Shaping a minibinder against a fungal acylphosphatase

The surface this binder covers centres on a helix of the target, an acylphosphatase from Dothideomycetes, where exposed tyrosines sit among positively charged side chains. Neighbouring loops and the end of the chain form its edges. The binder has 88 residues and meets this surface with its second and third helices and a loop.

The target sequence is: MTSKRISYTVKGEVQGVSFRYYTCKEARKVGVTGFVTNASDGTVQGEAQGDENAIEDFLHYLHKGPSAASVTGVEQSDMATKADENGFSQK

The starting binder is: NNNNMDEAEAERELEKLLDEFKRIVREYLGDYADDPDVDYELVYESMLEDLREYAEKGLSREEIMEIFRKDLRNLYGSIKAEAKKRNQ

A model of the two together, with the target as the first chain:
Amino acid sequence: MTSKRISYTVKGEVQGVSFRYYTCKEARKVGVTGFVTNASDGTVQGEAQGDENAIEDFLHYLHKGPSAASVTGVEQSDMATKADENGFSQK
Amino acid sequence: NNNNMDEAEAERELEKLLDEFKRIVREYLGDYADDPDVDYELVYESMLEDLREYAEKGLSREEIMEIFRKDLRNLYGSIKAEAKKRNQ
């Protein structure tokens, strides 16, 4: 079982709708580590690490978002994994 | 020397501050304050990170509290929307 790490950017009407809170809840539920933040350009961004199925489930959530959000796109890029990362945080 | 009194007072004041934050959060969540789907540890974690960041940036206490209240109003709305979806 091989971990992978991604960086991601969520576009749309995604700030001011508790996107970070619900992203952390989902990340902890599916077993990914990393972080999520509100970027100054209006997007939600972060990094996520876990096995391939966990990352897939996490990305499916990002494409949907909480009920109040309107996600128009999710961009992702592979990146190097980090050793000994625990938890998923809001920044 | 009874210096332990000063340390106990400092710890008591910290506990009072934390209780005050918890009270404010529950006040804003209203009917959803006891909803088991609400992850209070996560709410408090994000609040503490934001408070630390804004204090380092030099925002006044009132500016920080206004942002905090706005974020709690948004959280309440989001929790309400998710709860309504579950009770279809």
């Amino acid at each position: 079982m091989t971990s992978k790490r991604i960086s991601y950017t969520v576009k749309g009407e995604v700030q001011g709708v508790s996107f970070r809170y619900y992203t952390c809840k989902e990340a902890r539920k599916v077993g990914v580590t990393g972080f999520v933040t509100n970027a100054s350009d209006g997007t939600v961004q972060g990094e996520a690490q876990g096995d391939e199925n966990a990352i897939e489930d996490f990305l499916h959530y990002l494409h949907k978002g909480p009920s109040a959000a309107s996600v128009t796109g999710v961009e992702q890029s592979d990146m190097a994994t980090k050793a000994d990362e625990n938890g998923f945080s809001q920044k | 020397n009874n210096n332990n009194m000063d340390e106990a007072e400092a710890e008591r004041e910290l506990e009072k501050l934390l209780d005050e934050f918890k009270r404010i959060v529950r006040e804003y969540l209203g009917d959803y304050a006891d909803d088991p789907d609400v992850d209070y540890e996560l709410v408090y974690e994000s609040m503490l990170e934001d408070l630390r960041e804004y204090a380092e940036k030099g925002l006044s206490r009132e500016e920080i509290m206004e942002i905090f209240r706005k974020d709690l109003r948004n959280l309440y709305g989001s929790i309400k929307a998710e709860a309504k979806k579950r009770n279809q």

All structures and binding effects here come from computation, and only experiments could confirm them. Each candidate is compared with the parent sequence, the best design up to that point.

What happens with V to I at position 43 and F to M at position 68? Predicted affinity rises, and this candidate becomes the parent sequence. Residue 43, in the second helix, lies against target Y21 both before and after, and the extra carbon may fit that ring more snugly. Residue 68 has no lasting target contact in either form, so the contacts do not settle which replacement helps.

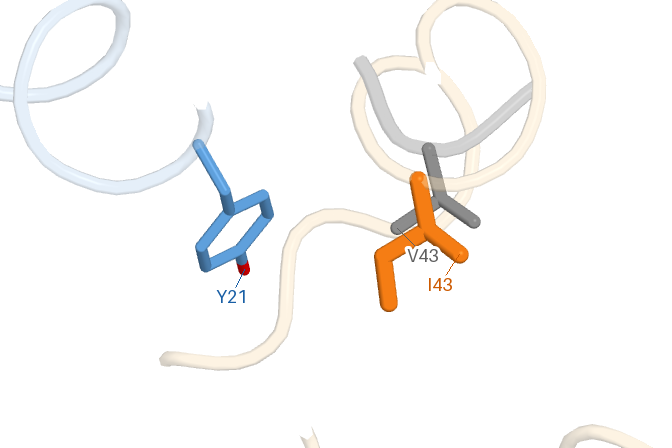
V to I at position 43 beside target Y21, with the old side chain gray, the new one orange and the target's residues blue. Only one of the repeated predictions is pictured each time, with dashes for its possible hydrogen bonds; only those that persist from model to model count as bonds in the text.

How does the binder fare with D to K at position 50, I to Q at 79 and A to P at 81? It is predicted to bind far worse, with no reliable placement on the target. Binder D50 forms a salt bridge with target R20, which a lysine could repel. The other two positions only graze target Y22 and S67, but proline may disrupt the third helix.

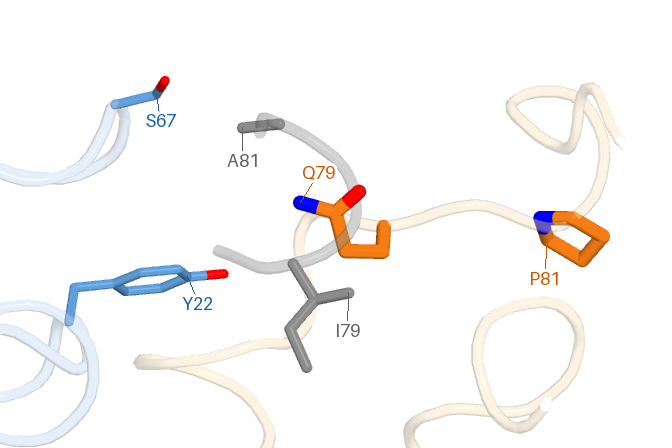
I to Q at 79 and A to P at 81, laid onto the earlier pose near target Y22 and S67.

What about D to T at position 37, E to D at 49, N to D at 74 and E to K at 82? Predicted affinity falls. The binder's loop loses a salt bridge to target K25, while residues 74 and 82 lose hydrogen bonds to target G16 and S67. Residue 49 remains marginal. The combined loss of polar contacts plausibly explains the decline.

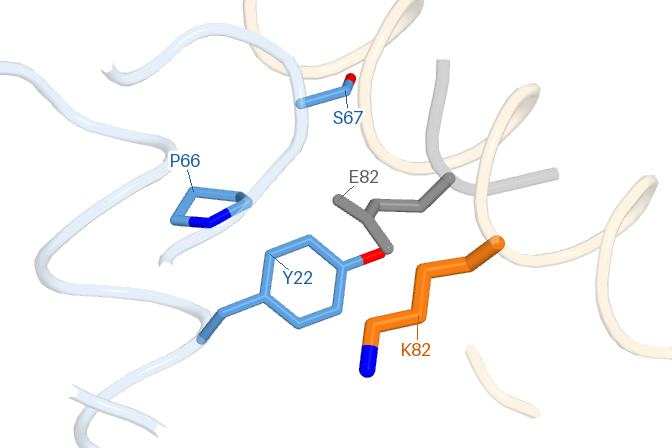
E to K at 82 with target Y22, P66 and S67.

What follows from E to K at position 45, E to D at 49, I to M at 79 and E to L at 82? Predicted affinity is about level, and the parent sequence stays. The binder shifts, and its D39 takes over the salt bridge to target R28 from residue 45. M79 settles against target Y21, while L82 still touches target Y22 but cannot hydrogen-bond to S67 through its side chain. Gains and losses seem to cancel.

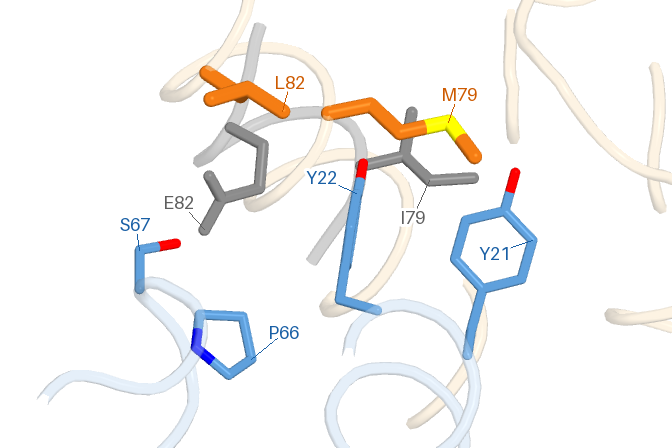
E to L at 82 and I to M at 79 with target Y21, Y22, P66 and S67.

What comes of S to T at position 46, E to F at 53 and D to E at 71? The candidate is predicted to bind better, and all three replacements carry forward. T46 keeps the hydrogen bond to target Q90 and adds packing, as its extra methyl group allows. F53 and E71 reach target N38 and G16 from positions that had no stable contact. This broader coverage may outweigh the hydrogen bonds lost at binder residues 78 and 82.

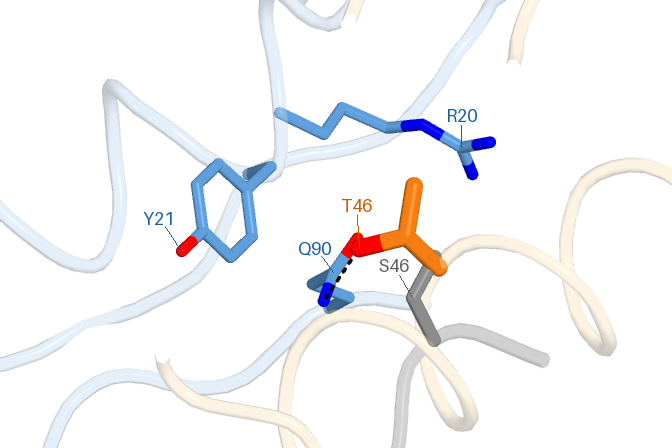
S to T at 46 with target R20, Y21 and Q90.

How do S to A at position 78 and I to V at 79 affect binding? Predicted affinity rises, giving a new parent sequence. A78 gives up a hydrogen bond to target S67 but still rests on Y22, and V79 retains a backbone hydrogen bond with that tyrosine. No new contact explains the gain, although alanine may steady the helix.

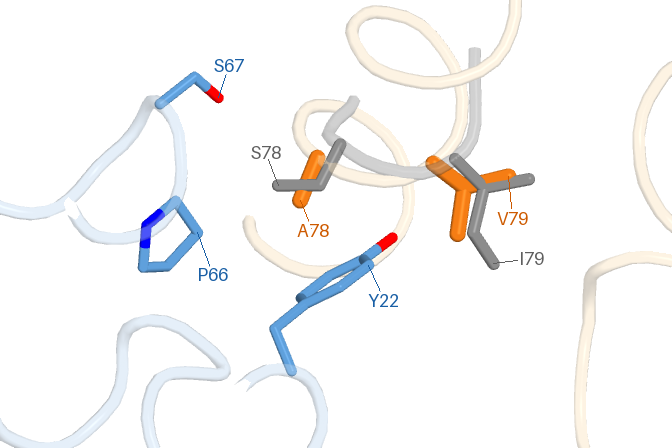
S to A at 78 and I to V at 79 with target Y22, P66 and S67.

What about N to Q at position 74 with A to E at 81? This pair is predicted to bind worse. Binder N74 hydrogen-bonds to the backbone of target G16 and leans on A68, whereas the longer glutamine only brushes them. E81 gains packing on target S67, but binder V79 loses its bond to Y22. Side-chain length may matter at 74.

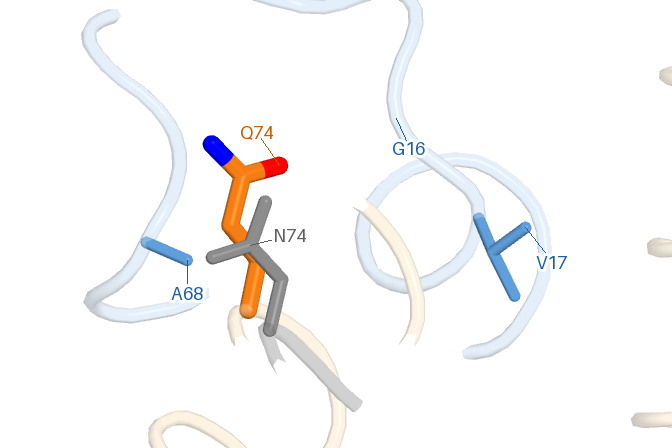
N to Q at 74 with target G16, V17 and A68.

What is the effect of F to Y at position 53 and G to L at 77? Predicted affinity falls. Binder F53 lies across target Q15, N38, A39 and S40, and tyrosine holds none of these contacts, perhaps because its hydroxyl fits poorly. Residue 77 hardly reaches target S67 either way, making 53 the likelier cause.

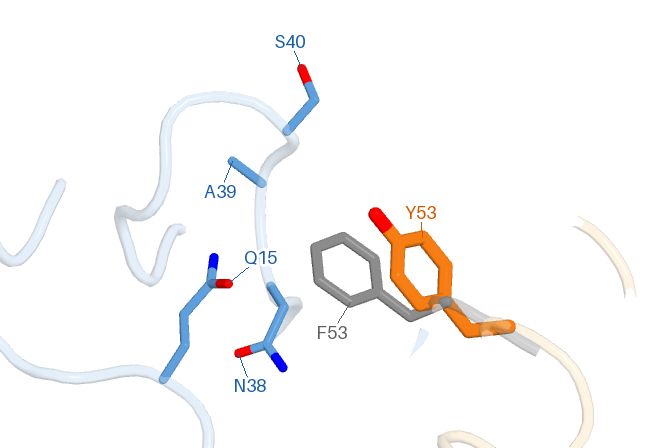
F to Y at 53 with target Q15, N38, A39 and S40.

How does D to I at position 39 work with F to A at 53? The candidate is predicted to bind far worse. In the binder's loop, I39 keeps the backbone hydrogen bond to target Y21, but trades packing on that ring and a salt bridge to R28 for contact with K25. Alanine appears too short to reach the patch that F53 covers, and binder N74 also loses its bond to target G16.

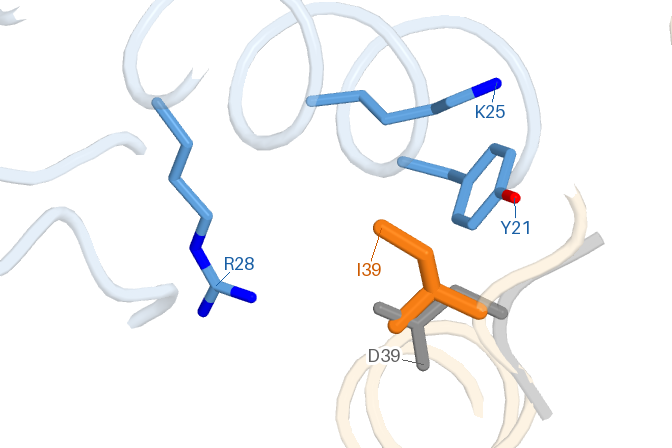
D to I at 39 with target Y21, K25 and R28.

What happens with L to N at position 42, T to I at 46 and E to D at 49? Predicted affinity falls steeply, and no dependable bound arrangement emerges. In the parent sequence, L42 nestles among target Y21, C24 and K25, a site probably ill suited to polar asparagine. Isoleucine also lacks the hydroxyl that T46 offers target Q90, and the shorter D49 might miss target K91.

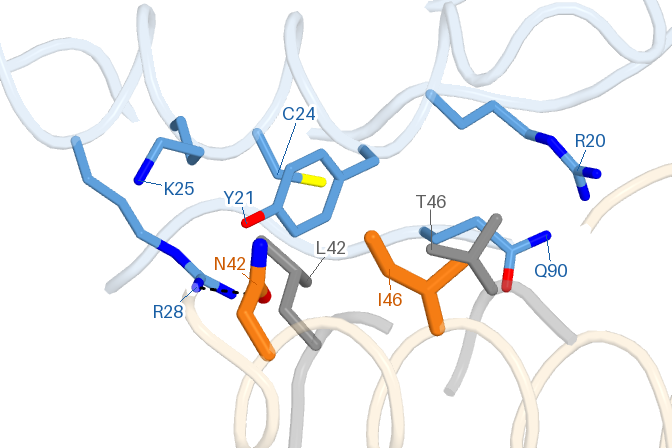
L to N at 42 and T to I at 46 with target R20, Y21, C24, K25, R28 and Q90.

What about V to W at position 38 and E to D at 45? A large drop in predicted affinity follows. Neither position has much target contact before or after. However, binder D39 loses both its hydrogen bond and its packing with target Y21, and T46 loses its bond to target Q90. The bulky tryptophan may disturb the loop beside it.

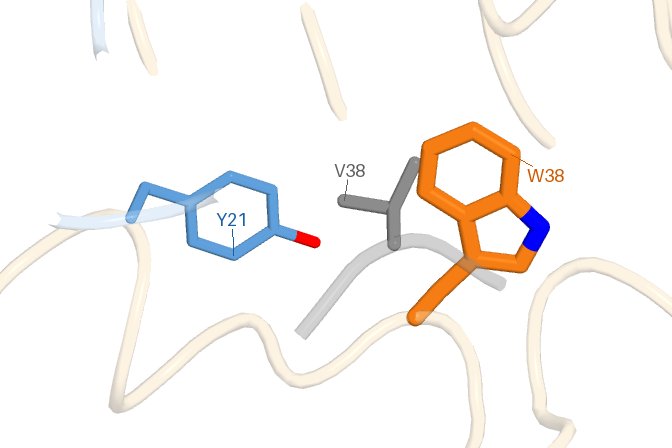
V to W at 38 near target Y21.

What results from T to K at position 46, F to H at 53, L to Q at 75 and A to T at 78? The binder is predicted to bind worse, and it sits differently. K46 brings positive charge near target R20, H53 leaves the phenylalanine's patch, and Q75 exchanges packing on target Y21 for a backbone bond to S18. T78 gains contacts around target V17, apparently too little to compensate, and binder D50 loses its salt bridge to R20.

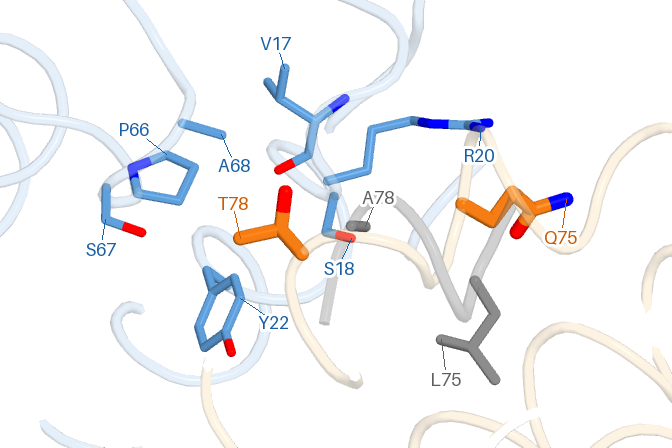
A to T at 78 and L to Q at 75, with the old binder laid onto the new pose near target V17, S18 and Y22.

How do D to G at position 37 and F to Q at 53 compare with the parent sequence? Predicted affinity falls. G37 keeps the backbone hydrogen bond to target K25 but loses the salt bridge. Q53 merely skims target N38, again suggesting that phenylalanine suits this patch better.

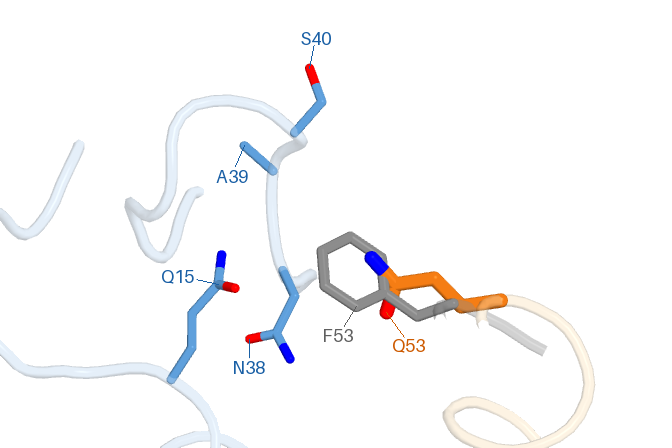
F to Q at 53 with target Q15, N38, A39 and S40.

What comes of D to Y at position 50, E to R at 66, A to E at 81 and E to D at 82? This candidate is predicted to bind better and becomes the parent sequence. Y50 surrenders the salt bridge to target R20 but packs against Q15, G16, V17 and R20, hydrogen-bonds to the backbone of Q15 and G16, and keeps a bond to N38. A ring with a hydroxyl can do both jobs, and it seems to take over from binder F53, which loses contact with Q15 and N38. The other replaced positions change little at the interface, so Y50 is the likeliest contributor.

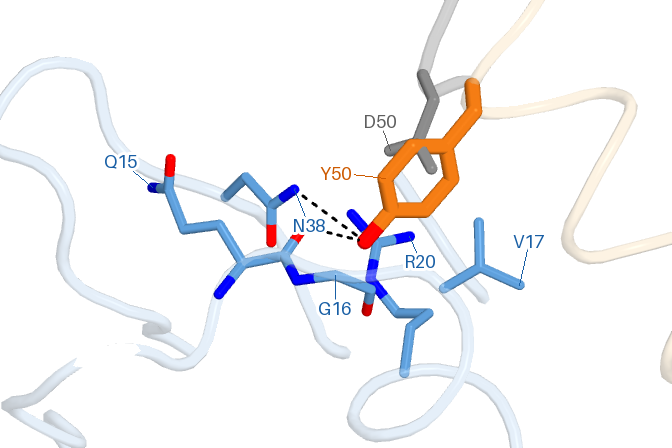
D to Y at 50 with target Q15, G16, V17, R20 and N38.

What about D to S at position 37, M to A at 47 and E to K at 49? Predicted affinity rises, and these replacements are kept. K49 still packs on target Q90 and adds a hydrogen bond to its backbone, which lysine can donate and glutamate cannot. S37 preserves the backbone bond to target K25, and residue 47 stays out of contact. Binder D82 also gains a hydrogen bond to target Y22, so the benefit may be shared.

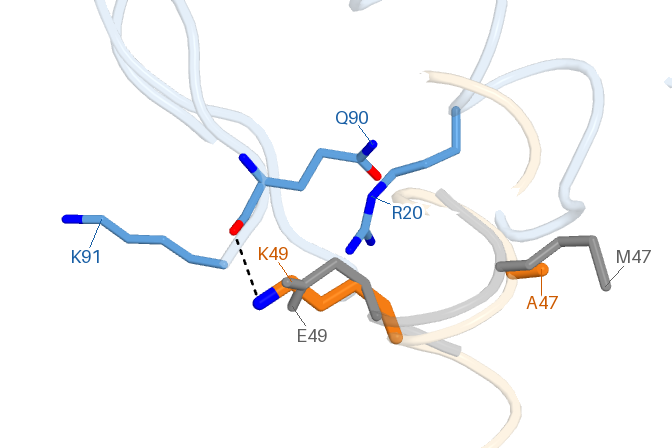
E to K at 49 and M to A at 47 with target R20, Q90 and K91.

How does the binder fare with Y to F at position 32, K to A at 49 and N to E at 74? It is predicted to bind worse. A49 loses the hydrogen bond and most of the contact with target Q90, and E74 loosens the contact with target A68. Residue 32 stays off the interface, so those two losses are the more plausible causes.

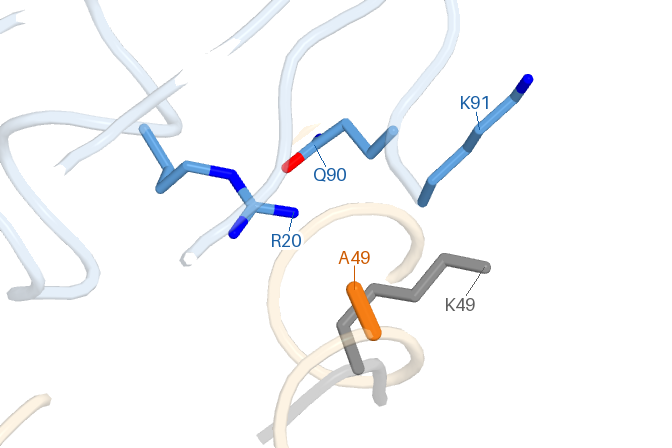
K to A at 49 with target R20, Q90 and K91.

The best design overall is therefore the candidate that introduces S37, A47 and K49. It is predicted to bind far better than the starting binder, with a confidently modelled interface.

Its sequence is: NNNNMDEAEAERELEKLLDEFKRIVREYLGDYADDPSVDYELIYETALKYLRFYAEKGLSREEIMRIMRKELRNLYGAVKEDAKKRNQ

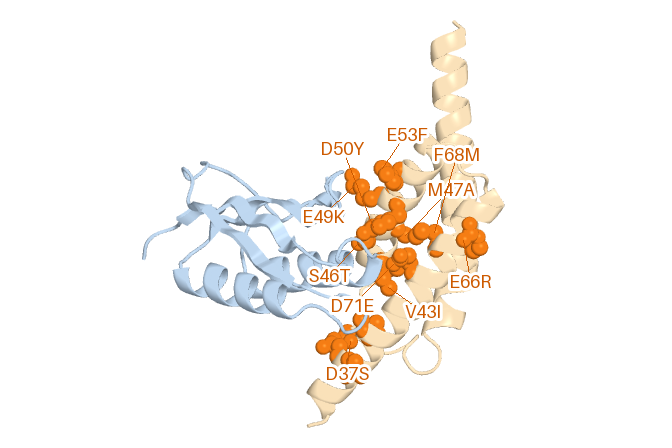
The final complex, with the target pale blue, the binder pale orange and side chains that differ from the start as orange spheres.

What does this target want from a binder? The predictions favor hydrophobic side chains around target Y21, supplied by binder L42, I43 and L75, and a small A78 against target Y22. They favor tyrosine at binder position 50 over the target's Q15 to R20 stretch, with phenylalanine preferred at 53 while 50 is aspartate. Hydrogen-bond donors at binder positions 46 and 49, threonine and lysine, suit target Q90. Acidic binder residues E45, E71 and D82 meet target R28, V17 and Y22, while the loop backbone at 37 and 39 holds K25 and Y21. N74 is best left alone, since every candidate altering it has lower predicted affinity.

The predictions argue against lysine at binder positions 46 or 50 near target R20, a polar residue at 42, bulk at 38, isoleucine at 39 and proline in the third helix. Because every candidate combines replacements, these preferences are inferences rather than isolated effects.